The target is glutathione peroxidase: MHARWLTLPLLALAAATSSWAADCPALLQGSLPELRGKEQIDLCQRFAGKPLVVINTASYCGFASQFEGLEETYKDYRKQGLEMLGVPSNDFKQEDADSEKTAKVCYANYGVTFTMTKTQAVRGKDAIPMFVELARQSSAPKWNFYKYVVDRKGKVIGNFSSLTKPDDPAFRAAIDKAIASQP

The starting binder is a nanobody, numbered sequentially along its chain: EVQVVESGGGLVQPGGSLRLSCAASGFTSSSIFYITAWYRQAPGNQHERVAIIFPGGDTEYRDSVKGRFTISRDNAKNTGYLQMNSLKSEDTAVYYCATIFGRGGGVLGDYEYWGQGTQVTVSS

The two are predicted to dock like this:
Amino acid sequence: MHARWLTLPLLALAAATSSWAADCPALLQGSLPELRGKEQIDLCQRFAGKPLVVINTASYCGFASQFEGLEETYKDYRKQGLEMLGVPSNDFKQEDADSEKTAKVCYANYGVTFTMTKTQAVRGKDAIPMFVELARQSSAPKWNFYKYVVDRKGKVIGNFSSLTKPDDPAFRAAIDKAIASQP
Amino acid sequence: EVQVVESGGGLVQPGGSLRLSCAASGFTSSSIFYITAWYRQAPGNQHERVAIIFPGGDTEYRDSVKGRFTISRDNAKNTGYLQMNSLKSEDTAVYYCATIFGRGGGVLGDYEYWGQGTQVTVSS
């Protein structure tokens, strides 16, 4: 009588739960509507682990040089993994009759290729969660075109005022640092 | 054409005060929203931004001048001011006022107009 030993291999199921989904930075919680489509941008899925520049833009036309400079900076860095998010806002709406034009038409004419949302609140009691967190880590925007450089962990490593041009060396150095950061 | 004229510089002892003025004129519309910013340059150094006042009245300051300098603006006169208190030898520089606005009455970078500068000397 030969006893057969059946050895069952114990498959240790490594629960490789992506801690990324569970540990998404507070900055990237939630969704925002995309300007150029009908889609919602899942901020975590789109931007987690990536170097990111967030800009509160104007909701109206008349800012061609800012958008041109931001687009050139985006093109210089996009192959290195930089993401750029423009968030239009009415919170600094002190503009003349040109404010009748929609941001959608103007952004198409400026050739902007980085991600843009629909108009959001970026300051005060109605600020979206992203801008509440940006303010907590640094400061709230005081005018259009504040630039926030965010590393791969969701930490604000640079806050640049409206007067910092997109080609400014300190702004670009912060982008280099964000690119070099660890997820 | 937009013109910017600074005034109020001079010689002062450490701990003293000066008030700089920045008169802007020649806007093509009475409804132009613009930033007033003060910069300074010491010999051998690059320009550094000292203070900003935005059209909404919010301000920003260089850390080395916070609590000592106050920027303000009289919008009716299109005149900005920099009140400089507790002056130090390190504040010695030519001070420049910039008026900055965007095309179509927006703000940011399409038009930058600078004054000639006003000398501030802090000397014991």

Structures and outcomes alike are computed, not measured: changes in binding reflect how a structure prediction model scores each variant's interface.

The nanobody mutant Phe33→Ile/Leu108→Val comes out behind the starting design in the prediction. Originally, Phe33 in CDR1 rests on target Gln94, while Leu108 in CDR3 lies among target Gln66, Trp143, Asn144, Phe145 and Ser162. Smaller side chains may fail to reach these partners, but the mutant cannot be placed reliably enough to tell. The starting design remains the parent, the best design so far, on which the next mutant is built.

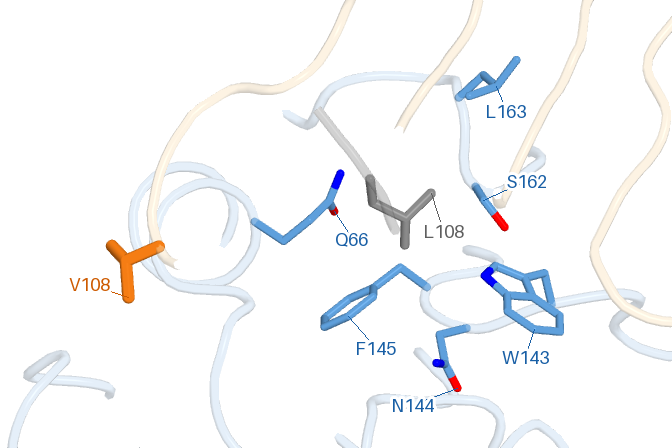
Leu108→Val near target Gln66, Trp143 and Phe145, with the mutant overlaid on the parent's pose (old side chain gray, new orange, target residues blue). Each close-up shows one of several predicted models, with close polar atoms joined by dashes; the description keeps to bonds found in a majority of the models.

Gly105→Arg/Val107→Pro, in CDR3, is superior by the score and becomes the parent. Position 105 stays peripheral, grazing target Asp98 instead of Asp96, while position 107 leaves target Trp143 for Val105. As the nanobody shifts, its framework Arg49 gains a hydrogen bond to target Thr164, and its Leu108 leaves target Phe145 and Ser162. Removing glycine and adding proline both restrict the backbone, so the benefit may come from loop shape.

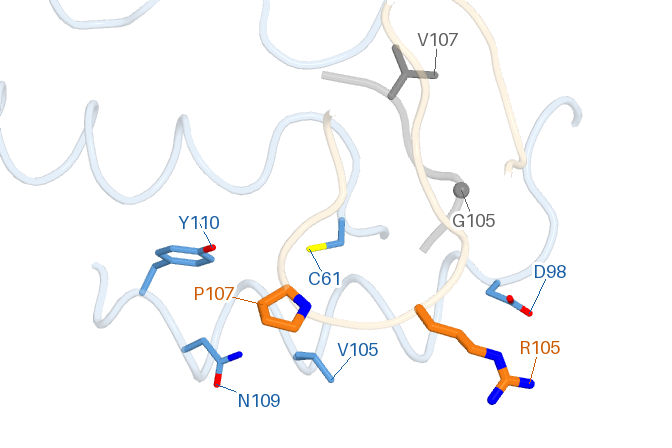
Gly105→Arg/Val107→Pro near target Asp98 and Val105, with the old binder overlaid on the new pose.

Ala37→Arg is predicted to be severely damaging and is discarded. The parent's alanine only brushes target Leu163, and the mutant has no dependable pose. A long, charged side chain probably fits poorly beside this leucine, around which other binder residues already pack.

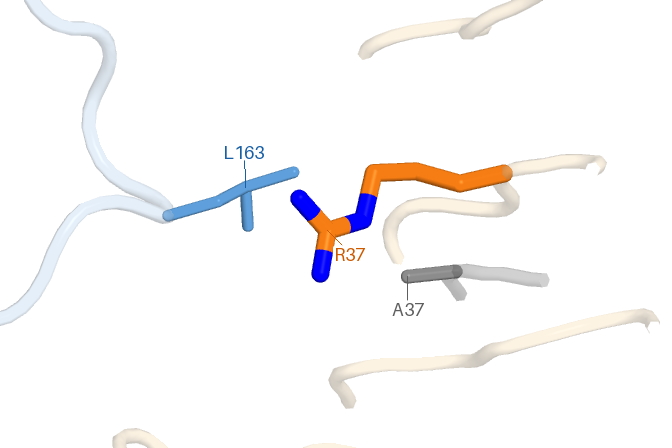
Ala37→Arg beside target Leu163.

Gly56→Ile/Arg105→His is inferior by the score, so the parent stands. In CDR2, Ile56 packs against target Phe92 and Trp143, where glycine scarcely reached the tryptophan. His105 skims target Tyr60 and Glu95 instead of Asp98. The pose also moves, and binder Arg49 loses its hydrogen bond to target Thr164. This rearrangement may outweigh the added packing, and either substitution could cause it.

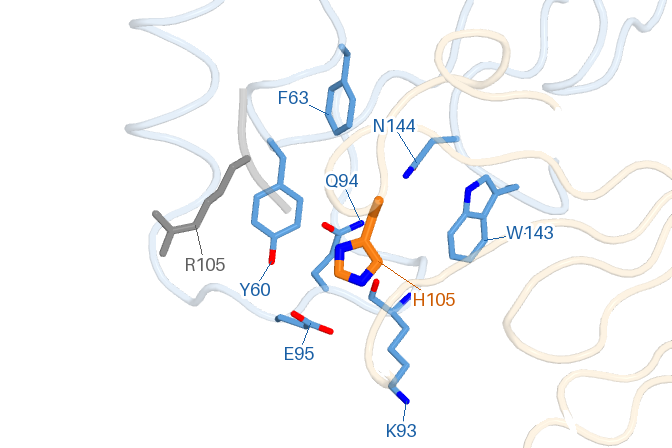
Arg105→His near target Tyr60 and Glu95, with the old binder overlaid on the new pose.

Gly56→Thr comes out ahead in the prediction and is carried forward. Threonine turns glycine's glancing contact with target Trp143 into real packing. Because the substitution is made alone, the gain belongs to position 56, where a compact side chain seems to fill space beside the indole ring.

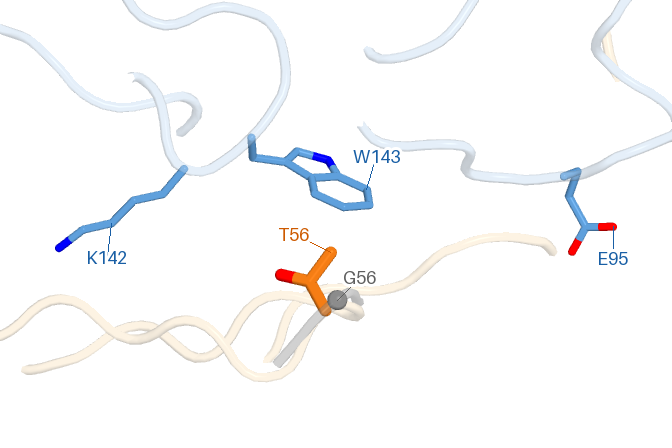
Gly56→Thr with target Glu95, Lys142 and Trp143.

Gly102→Glu/Gly106→Ser is predicted to be advantageous, and both substitutions are kept. Neither CDR3 glycine had a consistent partner, and Ser106 still has none. In a shifted pose, however, Glu102 hydrogen-bonds to target Tyr60, Trp143 and Asn144, lies against Tyr60, Gly62 and Phe63, and pairs backbone to backbone with Phe63. A carboxylate suits this cluster of hydrogen-bond donors, making glutamate the likelier contributor, although this mutant does not isolate it.

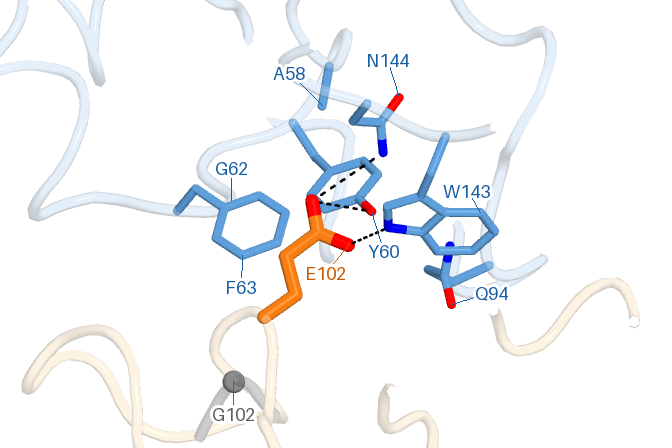
Gly102→Glu among target Tyr60, Phe63, Trp143 and Asn144.

With Phe33→Thr/Asp110→Tyr, the nanobody falls behind in the prediction, and neither substitution is retained. Thr33 gives up the phenyl ring's contact with target Gln94. Tyr110 still meets target Phe63 but lacks aspartate's hydrogen bonds to Ser65 and the Ala64 backbone. Binder Glu102 also loses its contacts with target Tyr60 and its backbone bond to Phe63, suggesting a disturbance that spreads along CDR3.

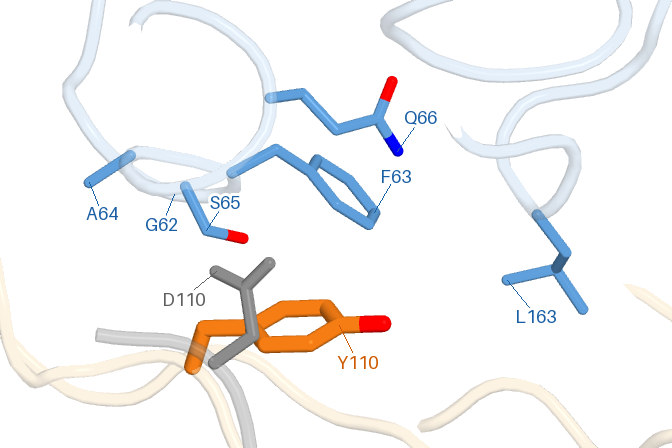
Asp110→Tyr beside target Phe63, Ala64 and Ser65.

Asp110→Val is inferior by the score and is set aside. Valine preserves packing against target Phe63, but its side chain cannot hydrogen-bond to Ala64 or Ser65. Binder Glu102 meanwhile loses its bonds to target Asn144 and the Phe63 backbone. Packing alone appears insufficient here: the aspartate's polar contacts probably help position the loop.

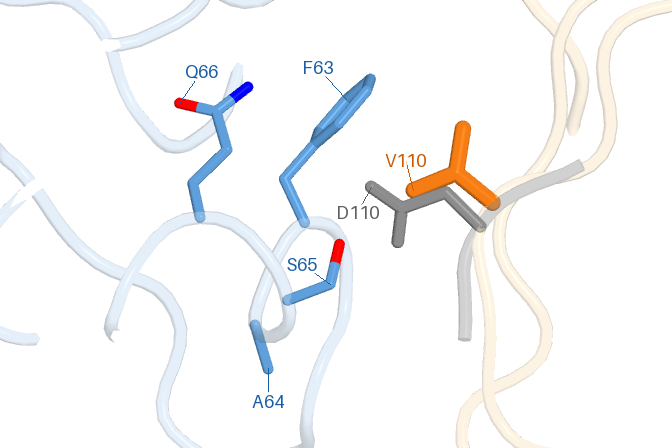
Asp110→Val with target Phe63, Ala64, Ser65 and Gln66.

The mutant Asp58→Trp/Gly109→Ala is superior by the score and takes over as parent. In CDR2, Trp58 gives up a salt bridge to target Arg123 and instead packs against that arginine and Phe92, keeping contact with Lys142. A broad indole suits both an aromatic neighbor and the aliphatic stems of basic residues. Ala109, like glycine, only grazes target Ala64, yet CDR3 gains contacts: Glu102 hydrogen-bonds to target Gln94, Arg103 forms a salt bridge with target Asp96, and Leu108 meets target Cys61. Either substitution, or both, may supply the benefit.

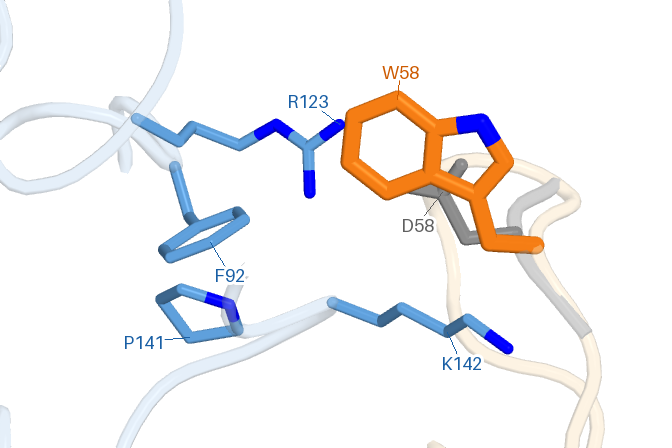
Asp58→Trp with target Phe92, Arg123 and Lys142.

Ile100→Leu comes out behind in the prediction, leaving the parent unchanged. Both isomers rest on target Leu163, so that contact does not explain the difference. Nearby, binder Glu102 loses its backbone bond to target Phe63, its hydrogen bond to Gln94 and its packing against Asn144. Isoleucine's β-branch may help shape this stretch of CDR3.

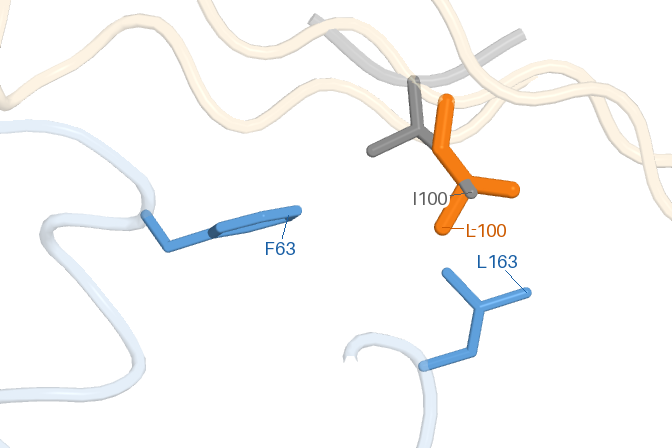
Ile100→Leu beside target Phe63 and Leu163.

Phe54→Asn/Glu102→Thr is far inferior by the score and is dropped. In the parent, Phe54 of CDR2 lies against target Lys142, Trp143 and Tyr146, while Glu102 reaches the donors around target Tyr60. Asparagine lacks the aromatic surface, and threonine the reach and charge. With no trustworthy pose for the mutant, these explanations remain inferences.

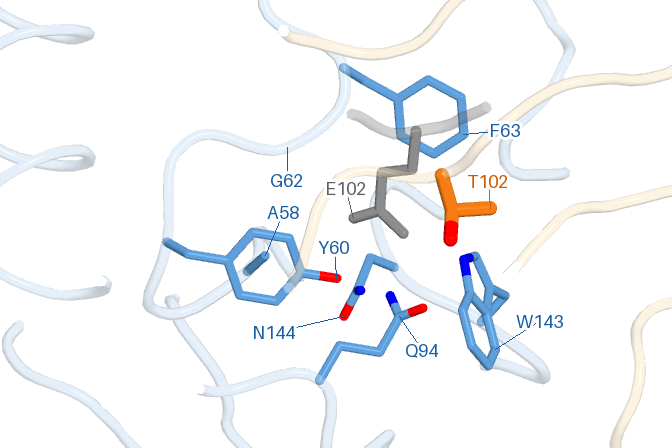
Glu102→Thr near target Tyr60, Trp143 and Asn144, with the mutant overlaid on the parent's pose.

Phe54→Asn/Glu60→Asp is predicted to be severely damaging, and the parent is retained. Besides removing the ring from beside target Trp143, it shortens binder Glu60, which forms a salt bridge with target Lys142 and a hydrogen bond to Tyr146. Again no reliable pose emerges. The shared Phe54→Asn is a plausible cause of both large losses, but it is never tested alone.

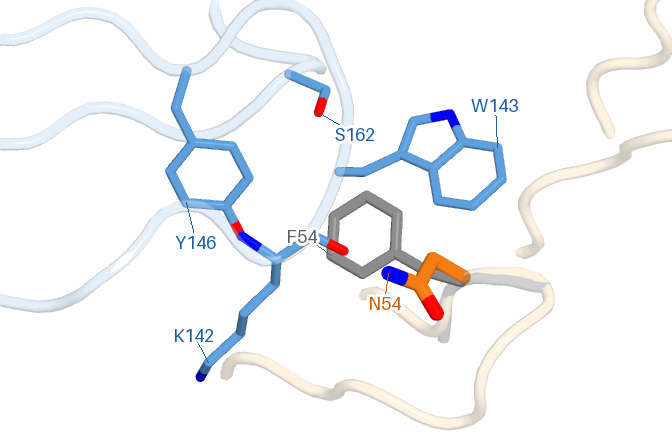
Phe54→Asn near target Lys142, Trp143 and Tyr146, with the mutant overlaid on the parent's pose.

Pro107→Leu/Asp110→Ala comes out far behind in the prediction and is not kept. Leu107 touches target Cys61, whereas the parent's proline sits against target Thr102. Ala110 retains contact with target Phe63 but forfeits hydrogen bonding to Ser65. Binder Glu102 loses its packing against target Gly62 and its bonds to Trp143 and the Phe63 backbone. Removing a backbone constraint and a polar anchor together may unsettle the loop.

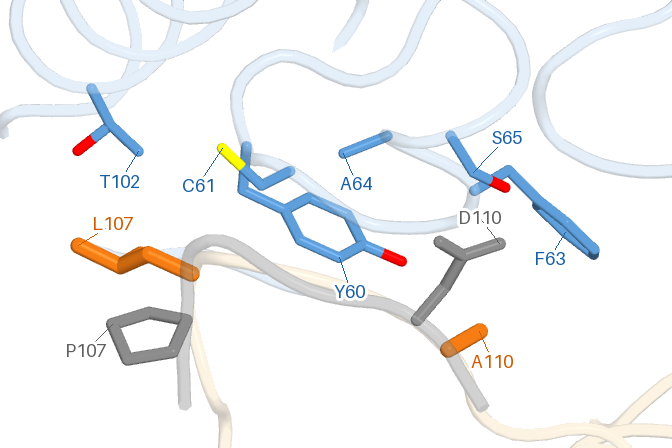
Pro107→Leu/Asp110→Ala with target Cys61, Phe63, Ser65 and Thr102.

By the score, Glu102→Asp/Arg103→His is inferior, so the parent stays. Asp102 keeps hydrogen bonds to target Tyr60, Trp143 and the Phe63 backbone, but no longer reaches Gln94 or Asn144. His103 still lies against target Tyr60 but lacks arginine's salt bridge to Asp96 and bond to the Gln94 backbone. Binder Leu108 also leaves target Cys61. Both substitutions look conservative, yet the shorter side chains seem unable to span the same partners.

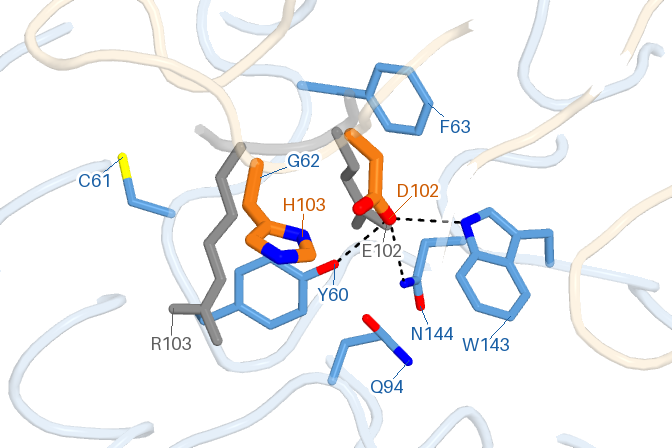
Glu102→Asp/Arg103→His with target Tyr60, Gln94, Trp143 and Asn144.

Ile100→Gln/Glu102→Asp is predicted to be severely damaging and is rejected. It puts a polar amide where isoleucine covered target Leu163 and shortens the glutamate that reached target Gln94 and Asn144. The loss exceeds that of the other Asp102 mutant, hinting that position 100 needs to be nonpolar, but the pose is too uncertain to show what breaks.

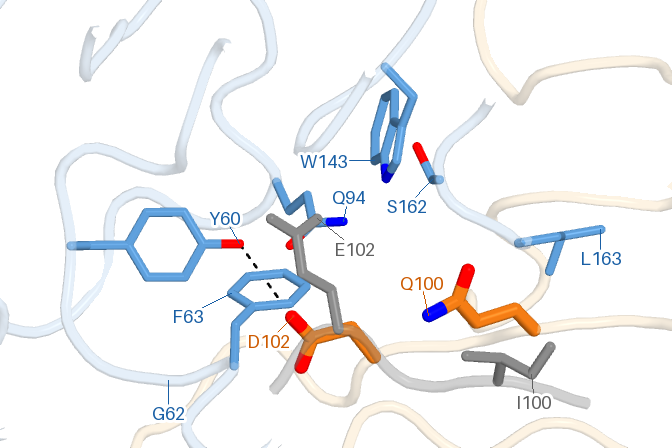
Ile100→Gln/Glu102→Asp with target Tyr60, Phe63, Trp143 and Leu163.

The best design overall carries Gly56→Thr/Asp58→Trp/Gly102→Glu/Gly105→Arg/Gly106→Ser/Val107→Pro/Gly109→Ala. It is far superior to the starting nanobody by the score, and its interface is predicted with confidence.

Its sequence is: EVQVVESGGGLVQPGGSLRLSCAASGFTSSSIFYITAWYRQAPGNQHERVAIIFPTGWTEYRDSVKGRFTISRDNAKNTGYLQMNSLKSEDTAVYYCATIFERGRSPLADYEYWGQGTQVTVSS

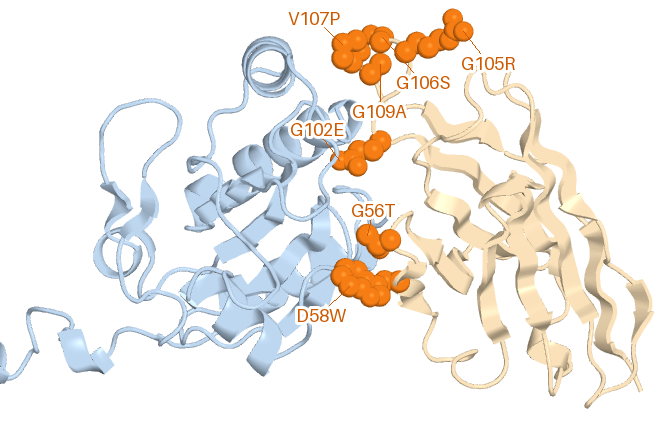
The final complex, with the target pale blue, the binder pale orange and side chains that differ from the start as orange spheres.

Against this target, the predictions favor a binder whose CDR2 covers the surface formed by target Phe92, Lys142, Trp143 and Tyr146. Aromatic side chains at binder positions 54 and 58 and a compact threonine at 56 supply the packing, while binder Glu60 complements the lysine's charge. Target Leu163 is best surrounded by nonpolar residues, here binder Ile35, Ile52 and Ile100, with framework Arg49 hydrogen-bonding alongside.

In CDR3, the predictions favor a long acidic side chain at 102 for target Tyr60, Gln94, Trp143 and Asn144, an arginine at 103 for target Asp96, and an aspartate at 110 for target Ser65. Proline at 107 may help hold these in place. They disfavor a large charged residue at binder position 37, leucine at 100 and loss of hydrogen bonding at 110. On the less direct evidence of paired substitutions, they also argue against polar residues at 54 or 100 and against shortening the side chains at 33, 60, 102, 103 or 108.